# Substitutions in an antibody Fv against the sulfur carrier protein ThiS

The target was bacterial ThiS: MQITINGKARAVRPGLTVTELVEELELRPQEVAVELNQSLVNRAKRDATVLAEGDSLELVTLVGGG

The starting Fv, numbered sequentially along each chain: VH: QVQLQESGPGLVKPSETLSLTCTVSGGSFNIRTYIFGWIRQPPGKGLEWIGSIISGRFTFYNPSLKSRVTISVDTSKNQFSLKMNSMTAADTAVYYCARGREGKEIGGIYHFPKNFAYWGQGTLVTVSS VL: QSALTQPPSVSGAPGQRVAISCTGSSANIGAGEYVHWYQQLPRTAPKLLIYGNSNRPSGVPDRFSGSQSGTSASLVITGLQPEDEADYFCQSLDISDLAAVFGTGTKVTVL

Backbone model:
Amino acid sequence: MQITINGKARAVRPGLTVTELVEELELRPQEVAVELNQSLVNRAKRDATVLAEGDSLELVTLVGGG
Amino acid sequence: QVQLQESGPGLVKPSETLSLTCTVSGGSFNIRTYIFGWIRQPPGKGLEWIGSIISGRFTFYNPSLKSRVTISVDTSKNQFSLKMNSMTAADTAVYYCARGREGKEIGGIYHFPKNFAYWGQGTLVTVSS
Amino acid sequence: QSALTQPPSVSGAPGQRVAISCTGSSANIGAGEYVHWYQQLPRTAPKLLIYGNSNRPSGVPDRFSGSQSGTSASLVITGLQPEDEADYFCQSLDISDLAAVFGTGTKVTVL
Repeated sequence: MQITINGKARAVRPGLTVTELVEELELRPQEVAVELNQSLVNRAKRDATVLAEGDSLELVTLVGGG
Repeated sequence: QVQLQESGPGLVKPSETLSLTCTVSGGSFNIRTYIFGWIRQPPGKGLEWIGSIISGRFTFYNPSLKSRVTISVDTSKNQFSLKMNSMTAADTAVYYCARGREGKEIGGIYHFPKNFAYWGQGTLVTVSS
Repeated sequence: QSALTQPPSVSGAPGQRVAISCTGSSANIGAGEYVHWYQQLPRTAPKLLIYGNSNRPSGVPDRFSGSQSGTSASLVITGLQPEDEADYFCQSLDISDLAAVFGTGTKVTVL
């Protein structure tokens, strides 16, 4: 199934959660902010949020060093 | 070089809403690649982070202020704004707007340092009856 | 939520070394979050002095250095100059709410 992350298309397996996506991207989940279809997905909701065909994600991290 | 300038009222009555605007000029206002924030400093005291808007879409607020703070962006005017409800005398402070260092893109993901590299001059807001 | 703890003041004579501590917790510095430092000269806005624990922005003299260990960080000023008399603030990220957390501030006095 195909989704968009930060304006770029990406193929992912059906049934993938936001938590699993963050893990597959090898990001520290505590430093990640996620918006799904213009709606914030806070950390507590990531496990229950299943991605669908054509979903649009904005995903950033907050890191210390420059 | 980037310049930030706060604008808004210097005097606010108790219980009223503060509205401040930060105008960004002389540099990049690329909303996707920066953190913009508001920080305040009561006279003679330390710095308190109020909130930030990240990549033009993620807002985070100081937990102690979150219930009465909103930060928003107007990209057509190169501005971002602070709205703070229910002002009290304890909110008297110099209010600064600031921009972080540019985010770094790695593998299609932006990574933002949470620091404030550029600051406005600050504007004193006094809450008095 | 919680401020990072700094001494209220430190002092030194011109040419001397002063150090400013910044003590955090396992929710910020101790979680591996970086420490940034700001210099605030009298009646001016803060200026980024050190970022990412130890990096100096262009134009910051090498007599300013930063370090981090455990739950704490340190700013060291060597060769203290009269113009270094200012307030200094550390800052980190709290991982529980992604909040910027500032230190309590340290006034440096040049004797």

All structures and binding changes here are computational predictions, not experimental observations.

## Step 1: VH Pro113Tyr

VH Pro113, in CDR-H3, only grazed target Val63, Gly64 and Gly65. With Pro113Tyr, predicted binding held steady, so the starting design remained the baseline. The tyrosine packed on target Val63, while VH Phe60 lost contact with target Ala33; the extra bulk apparently brought no net benefit.

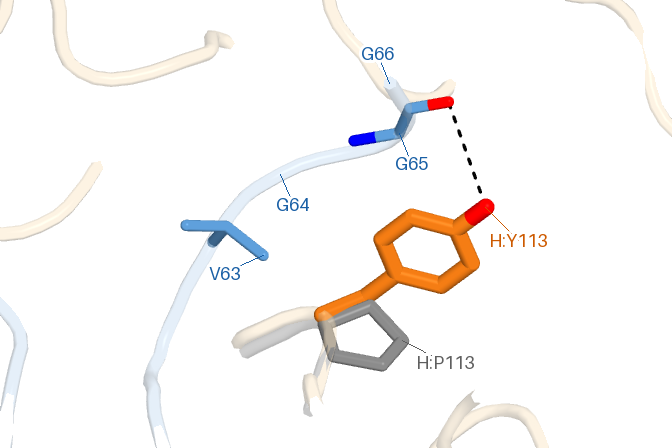
VH Pro113Tyr beside target Val63 to Gly66, with the old side chain gray, the new one orange and target residues blue. In every panel, a dashed line is a polar contact in that particular model; the text goes by what most predictions agree on, which may be fewer bonds.

## Step 2: VH Ile54Val / VL Tyr34His / VL Leu98Thr

VH Ile54 and VL Leu98 rested on target Leu62, and VL Tyr34 on target Gly64 and Gly65. The predicted outcome for engagement of the target was essentially no change, and the baseline stayed. Valine still reached Leu62, histidine added a hydrogen bond to the Gly65 backbone, and threonine made only glancing contact. Small gains and losses may have cancelled.

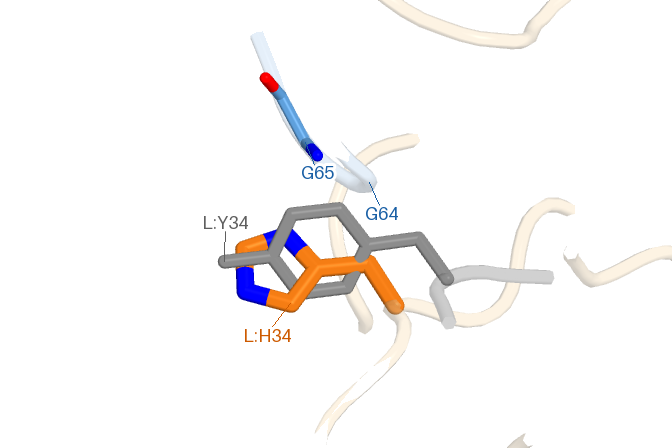
VL Tyr34His with target Gly64 and Gly65.

## Step 3: VH Gly108Asn

VH Gly108 hydrogen-bonded through its backbone to target Asn6. The model suggested that Gly108Asn left the binder holding the target more tightly, and it became the baseline. Asparagine kept that bond, added one to the backbone of target Ile5 and packed on target Lys8. Its amide probably helped by reaching a backbone group that glycine had left unused.

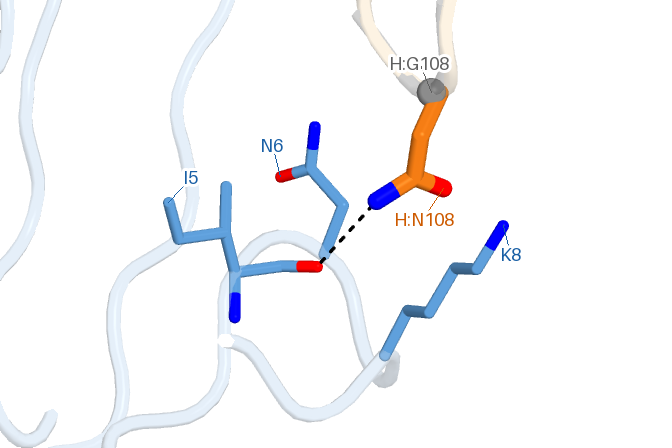
VH Gly108Asn with target Ile5, Asn6 and Lys8.

## Step 4: VH Ile54Phe / VL His36Gln / VL Leu98Pro

VH Ile54 and VL Leu98 touched target Leu62, while VL His36 packed on target Gly64 and hydrogen-bonded to its backbone. These substitutions compromised predicted affinity and were dropped. Phenylalanine spread onto target Ala33 and Val60, and proline still met Leu62, but glutamine lost the hydrogen bond. VL Ala31 and VL Glu33 also released target Arg28. The lost polar contacts may have outweighed the added packing.

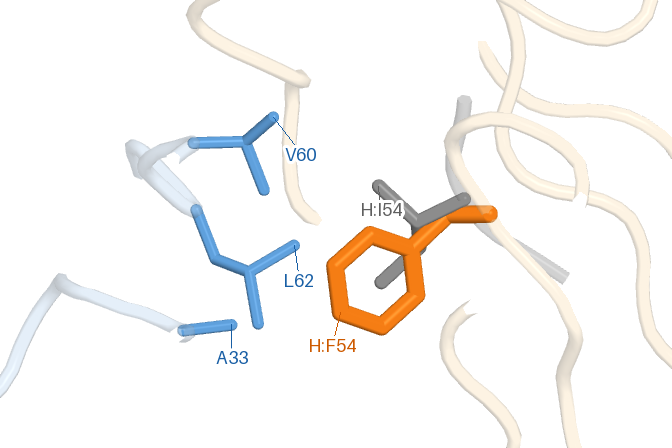
VH Ile54Phe with target Ala33, Val60 and Leu62.

## Step 5: VH Ile35Ser / VH Arg57Met / VH Ile109Leu

VH Ile35 brushed target Leu62, VH Arg57 formed a salt bridge with target Glu35 and packed on Glu58, and VH Ile109 lay on target Leu59. Put simply, this variant was predicted to stick less tightly, and it was set aside. Serine made no stable contact, and leucine shifted to target Leu27. Methionine touched both glutamates but could pair with neither charge, a plausible cost.

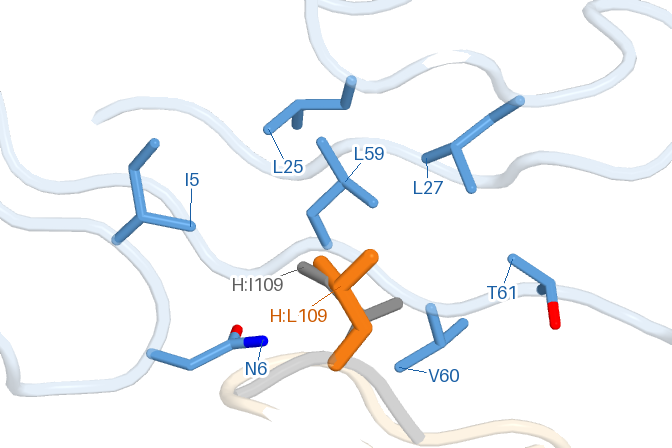
VH Ile109Leu among target Ile5, Asn6, Leu25, Leu27 and Leu59 to Thr61.

## Step 6: VH Pro113Asn / VH Lys114Ile / VL Glu33Arg

VH Pro113 now packed on target Gly66, and VH Lys114 made a backbone hydrogen bond with target Val63. VL Glu33 paired with target Arg28 but also pressed against the like-charged target Glu31. Predicted affinity went up, and all three substitutions entered the baseline.

Arginine reversed the electrostatics, bridging to Glu31 while lying near Arg28, and packed on target Gly64. Asparagine touched the target only lightly, and isoleucine had no stable contact. Glu31 may have been the better charge partner, although no substitution was tested alone.

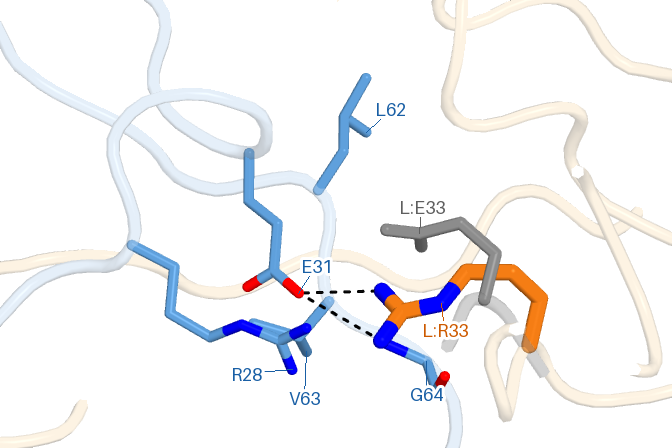
VL Glu33Arg with target Arg28, Glu31 and Leu62 to Gly64.

## Step 7: VL Tyr34His / VL Ile95Phe / VL Leu98Tyr

VL Tyr34 covered target Gly64 and Gly65, VL Ile95 touched target Gln30, and VL Leu98 met target Leu62. With these substitutions, computed binding held about level, and the baseline was kept. The packing survived, with new hydrogen bonds from histidine to the Gly64 backbone and from tyrosine to the Gln30 backbone. Those bonds may merely have replaced bonds to water.

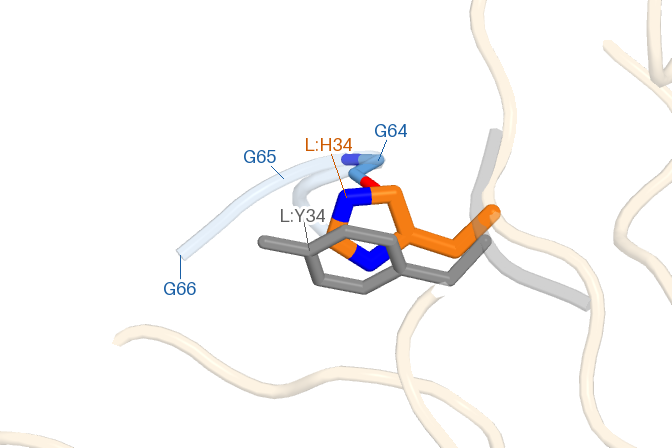
VL Tyr34His with target Gly64 to Gly66.

## Step 8: VH Phe58Trp

VH Phe58, in CDR-H2, lay across target Ala33, Val34, Glu35, Leu40, Glu58 and Val60. The modelled outcome of Phe58Trp was a loss of engagement, so phenylalanine stayed. Tryptophan retained most of that patch but no longer packed on Glu35. The larger indole probably fitted this strand surface less well.

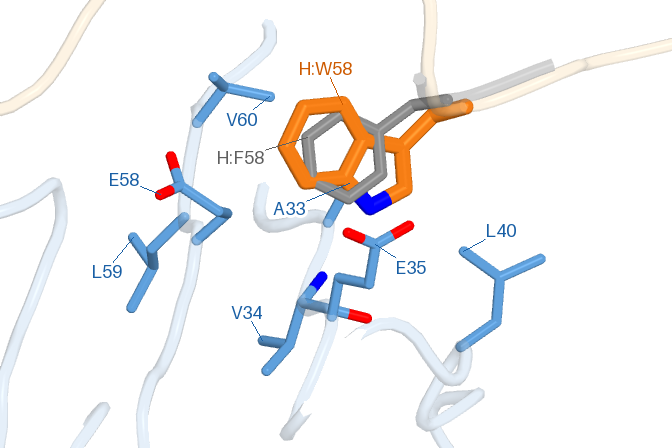
VH Phe58Trp against target Ala33 to Glu35, Leu40 and Glu58 to Val60.

## Step 9: VH Arg57Tyr / VH His111Thr / VL Ile95His

VH Arg57 bridged to target Glu35, VH His111 hydrogen-bonded to target Thr61 and packed on Thr61 and Val63, and VL Ile95 touched target Gln30. According to the prediction, this trio left the Fv binding far less tightly, and it was discarded. Tyrosine gave up the salt bridge, threonine kept the hydrogen bond but lost the Thr61 packing, and the new histidine had no steady partner. These losses probably accumulated.

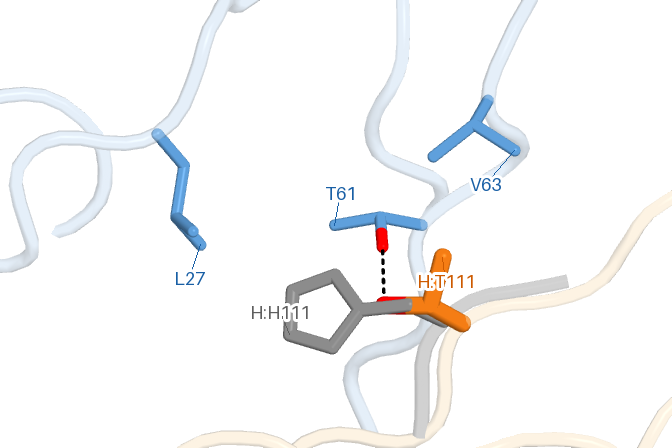
VH His111Thr with target Leu27, Thr61 and Val63.

## Step 10: VH Ile54Leu / VH Ile109Val / VL Ser96Thr

VH Ile54 packed on target Leu62, VH Ile109 now only skimmed the surface around target Leu27 and Leu59, and VL Ser96 had no stable contact. The substitutions severely compromised predicted affinity and were not kept. Yet leucine added target Val60, valine packed on Leu27, Leu59 and Val60, and threonine stayed clear. The contacts did not explain the loss.

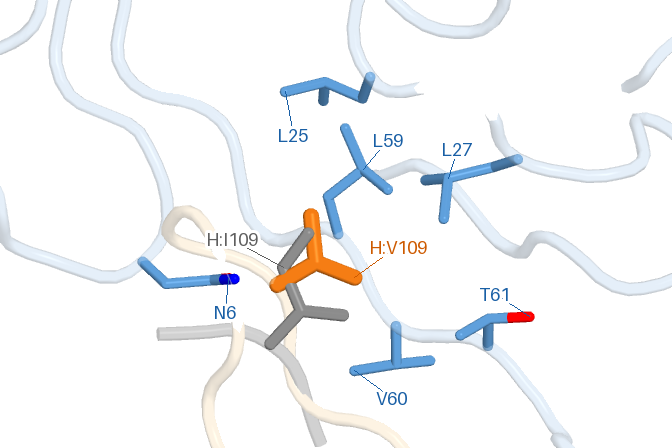
VH Ile109Val among target Asn6, Leu25, Leu27 and Leu59 to Thr61.

## Step 11: VL Ser96Ile

VL Ser96, in CDR-L3, made no lasting contact with ThiS. In short, the Ser96Ile variant was expected to stick much as before, and serine was retained. Isoleucine found no partner either, so its hydrophobic bulk presumably had nothing on the target to bury against.

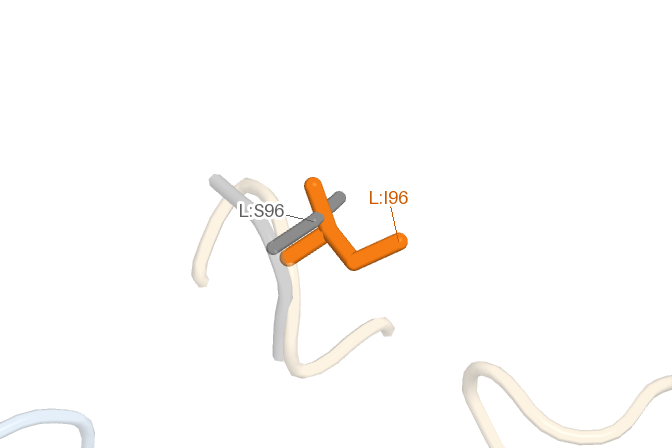
VL Ser96Ile, with no target residue close enough to draw.

## Step 12: VH Ile35Pro / VH His111Thr / VH Asn113Gly

VH Ile35 grazed target Leu62, VH His111 held target Thr61 and Val63, and VH Asn113 brushed target Val63 and Gly64. Predicted affinity went down, leaving the baseline unchanged. Proline lost touch with the target, glycine made only slight contact, and threonine again bonded to Thr61 without packing on it. The missing imidazole may have mattered, as may the altered backbone preferences of proline and glycine.

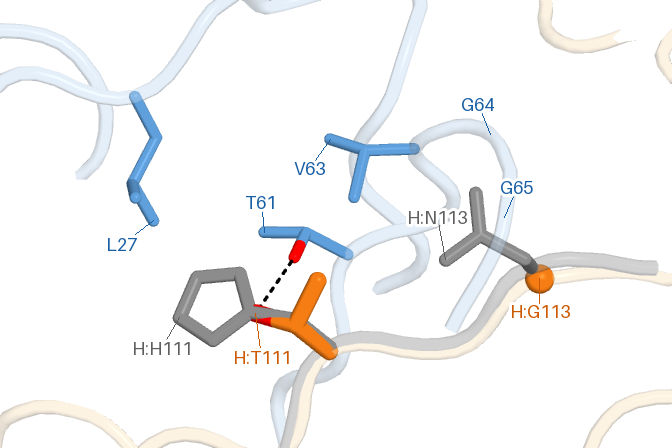
VH His111Thr and VH Asn113Gly with target Leu27, Thr61 and Val63 to Gly65.

## Step 13: VL Ser96Ala

The side chain of VL Ser96 had no regular partner on the target. With Ser96Ala, modelled binding held steady, and the baseline stood. Alanine likewise made no stable contact, suggesting that the serine hydroxyl contributed little.

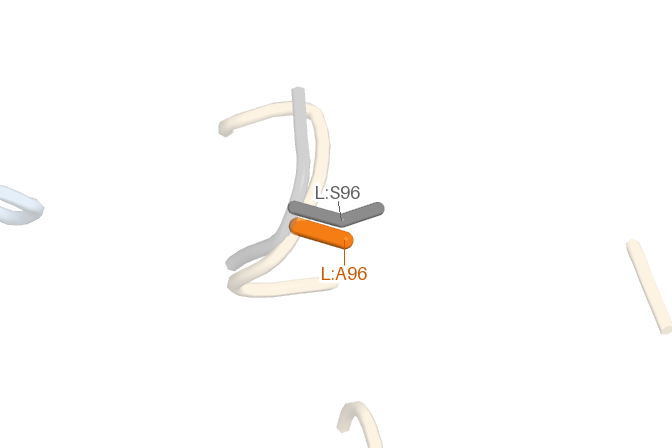
VL Ser96Ala, with no target residue near enough to show.

## Step 14: VH Arg57Tyr / VH Asn113Pro / VL Tyr34Val

VH Arg57 paired with target Glu35, VH Asn113 lightly touched target Val63 and Gly64, and VL Tyr34 lay on target Gly64 and Gly65. The computed outcome was a loss of engagement, and the substitutions were dropped. Proline and valine roughly preserved the old contacts, but the new tyrosine packed only on target Glu58. Every replacement of VH Arg57 had now accompanied a loss, implicating its salt bridge without isolating it.

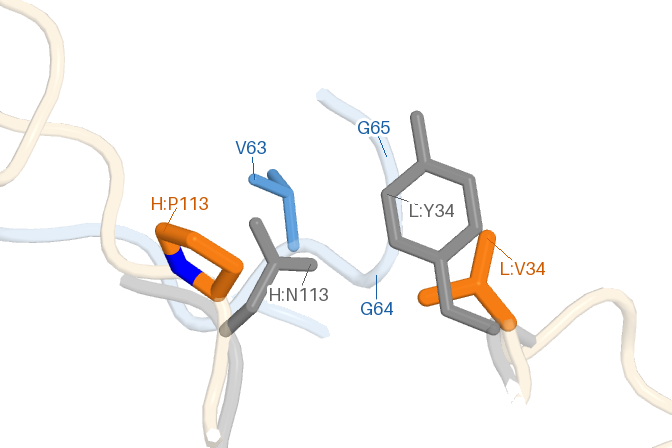
VL Tyr34Val and VH Asn113Pro with target Val63 to Gly65.

## Step 15: VH Phe58His / VH Asn108Trp / VH His111Asn

VH Phe58 covered the patch around target Val34 and Val60, VH Asn108 bonded to target Ile5 and Asn6, and VH His111 held target Thr61 and Val63. In the model, these substitutions left the Fv binding far less tightly, and they were rejected. No reliable pose emerged, so new contacts could not be assigned. Disturbing three well-engaged positions together was probably too much.

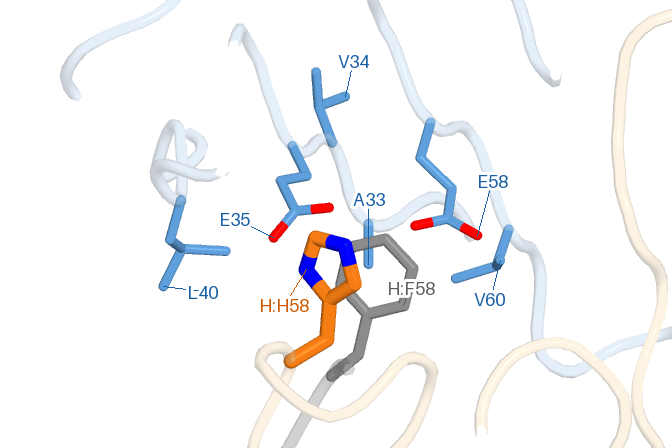
VH Phe58His with target Ala33 to Glu35, Leu40, Glu58 and Val60.

## Step 16: VH Lys104Ile / VH Tyr110Leu / VL Gly32Asp

VH Lys104 by now had no stable contact, VH Tyr110 paired backbone to backbone with target Thr61, and VL Gly32 grazed target Gly64 and Gly65. The substitutions boosted predicted affinity and together became the baseline.

Isoleucine made no steady contact, and leucine preserved the Thr61 pairing. Aspartate formed a main-chain hydrogen bond with Gly65, and VL Tyr34 gained a bond to the target Gly66 backbone, although VH Arg32 lost its salt bridge to target Glu58. A firmer hold on the glycine tail was one possible explanation.

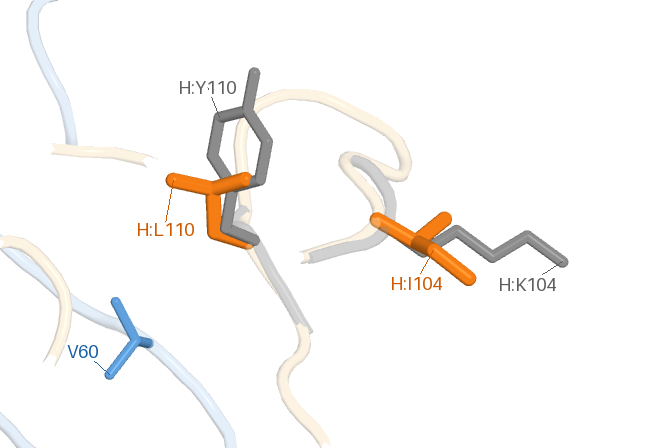
VH Tyr110Leu and VH Lys104Ile with target Val60.

## Step 17: VH Ile54Leu / VH Ile114Gly / VL Arg33Gln

In this baseline VH Ile54 and VH Ile114 both packed on target Leu62. VL Arg33 bonded to the Leu62 backbone and bridged to target Glu31, near target Arg28. Simply put, the variant was predicted to stick less tightly, and it was not adopted. Leucine kept its contact, but glycine scarcely reached Leu62, and glutamine offered only a hydrogen bond to Glu31. Relieving the repulsion from Arg28 apparently did not compensate.

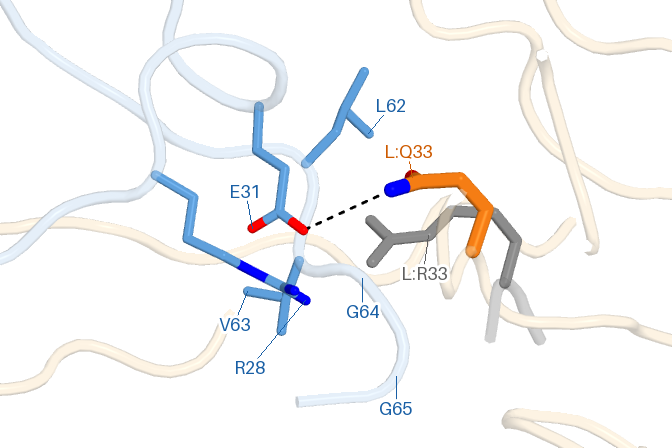
VL Arg33Gln with target Arg28, Glu31 and Leu62 to Gly65.

## Step 18: VH Ile54Tyr / VH Gly56Asn / VL Ser96Ile

VH Ile54 sat on target Leu62, while VH Gly56 and VL Ser96 had no steady contacts. Predicted affinity fell sharply, and the baseline was retained. Tyrosine packed on target Val60 instead, and the other new residues found no partner. VH Arg57 stopped packing on target Glu58, and VL Tyr34 lost its bond to target Gly66. Since VL Ser96Ile alone had been neutral earlier, the CDR-H2 substitutions were the likelier cause.

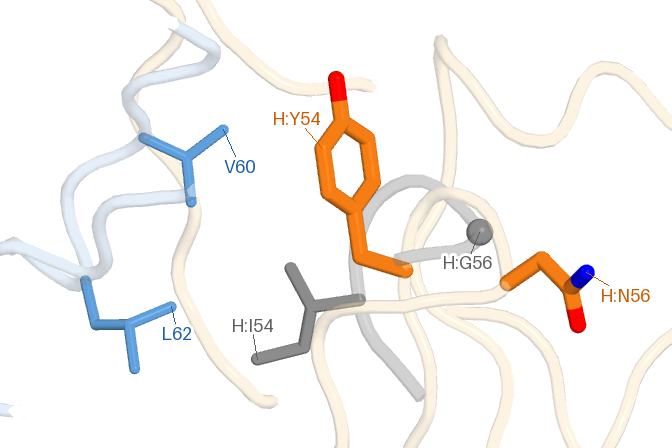
VH Ile54Tyr and VH Gly56Asn with target Val60 and Leu62.

## The resulting design

The best design came from step 16 and carried VH Lys104Ile / Gly108Asn / Tyr110Leu / Pro113Asn / Lys114Ile with VL Gly32Asp / Glu33Arg. It was predicted to bind far better than the start, with moderate confidence in its interface.

Its sequence was: VH: QVQLQESGPGLVKPSETLSLTCTVSGGSFNIRTYIFGWIRQPPGKGLEWIGSIISGRFTFYNPSLKSRVTISVDTSKNQFSLKMNSMTAADTAVYYCARGREGIEIGNILHFNINFAYWGQGTLVTVSS VL: QSALTQPPSVSGAPGQRVAISCTGSSANIGADRYVHWYQQLPRTAPKLLIYGNSNRPSGVPDRFSGSQSGTSASLVITGLQPEDEADYFCQSLDISDLAAVFGTGTKVTVL

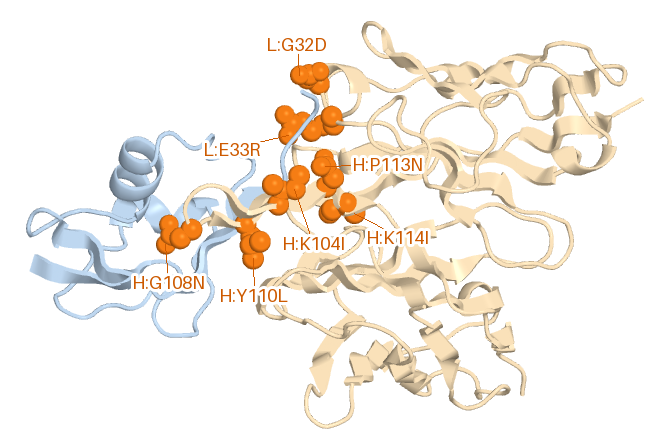
The whole final complex, with ThiS pale blue, the Fv pale orange and side chains that differ from the start as orange spheres.

## What ThiS wanted from a binder

The predictions favored CDR-H3 pairing with the target backbone, through VH Leu110 to Thr61 and VH Phe112 to Thr61 and Val63. Alongside, they favored histidine at VH 111 and asparagine at VH 108, whose reach to target Ile5 accompanied the only gain from a lone substitution.

On the strand surface they favored phenylalanine at VH 58, with arginine at VH 57 opposite target Glu35. Target Leu62 was held by hydrophobic side chains at VH 54, 60 and 114 and VL 98. At VH 54, only the β-branched isoleucine and valine appeared without a predicted loss, though that position was never varied alone.

In CDR-L1, the favored arrangement put arginine at VL 33 against target Glu31, with VL Asp32 and a ring at VL 34 engaging the glycine tail. VL 96 offered little to gain.

The predictions argued against tryptophan at VH 58 and, less directly, against neutralizing VH Arg57, shrinking VH His111, replacing VH Ile35 or VH Ile109, or placing leucine or an aromatic at VH 54. Extra packing alone was no assurance of tighter predicted binding.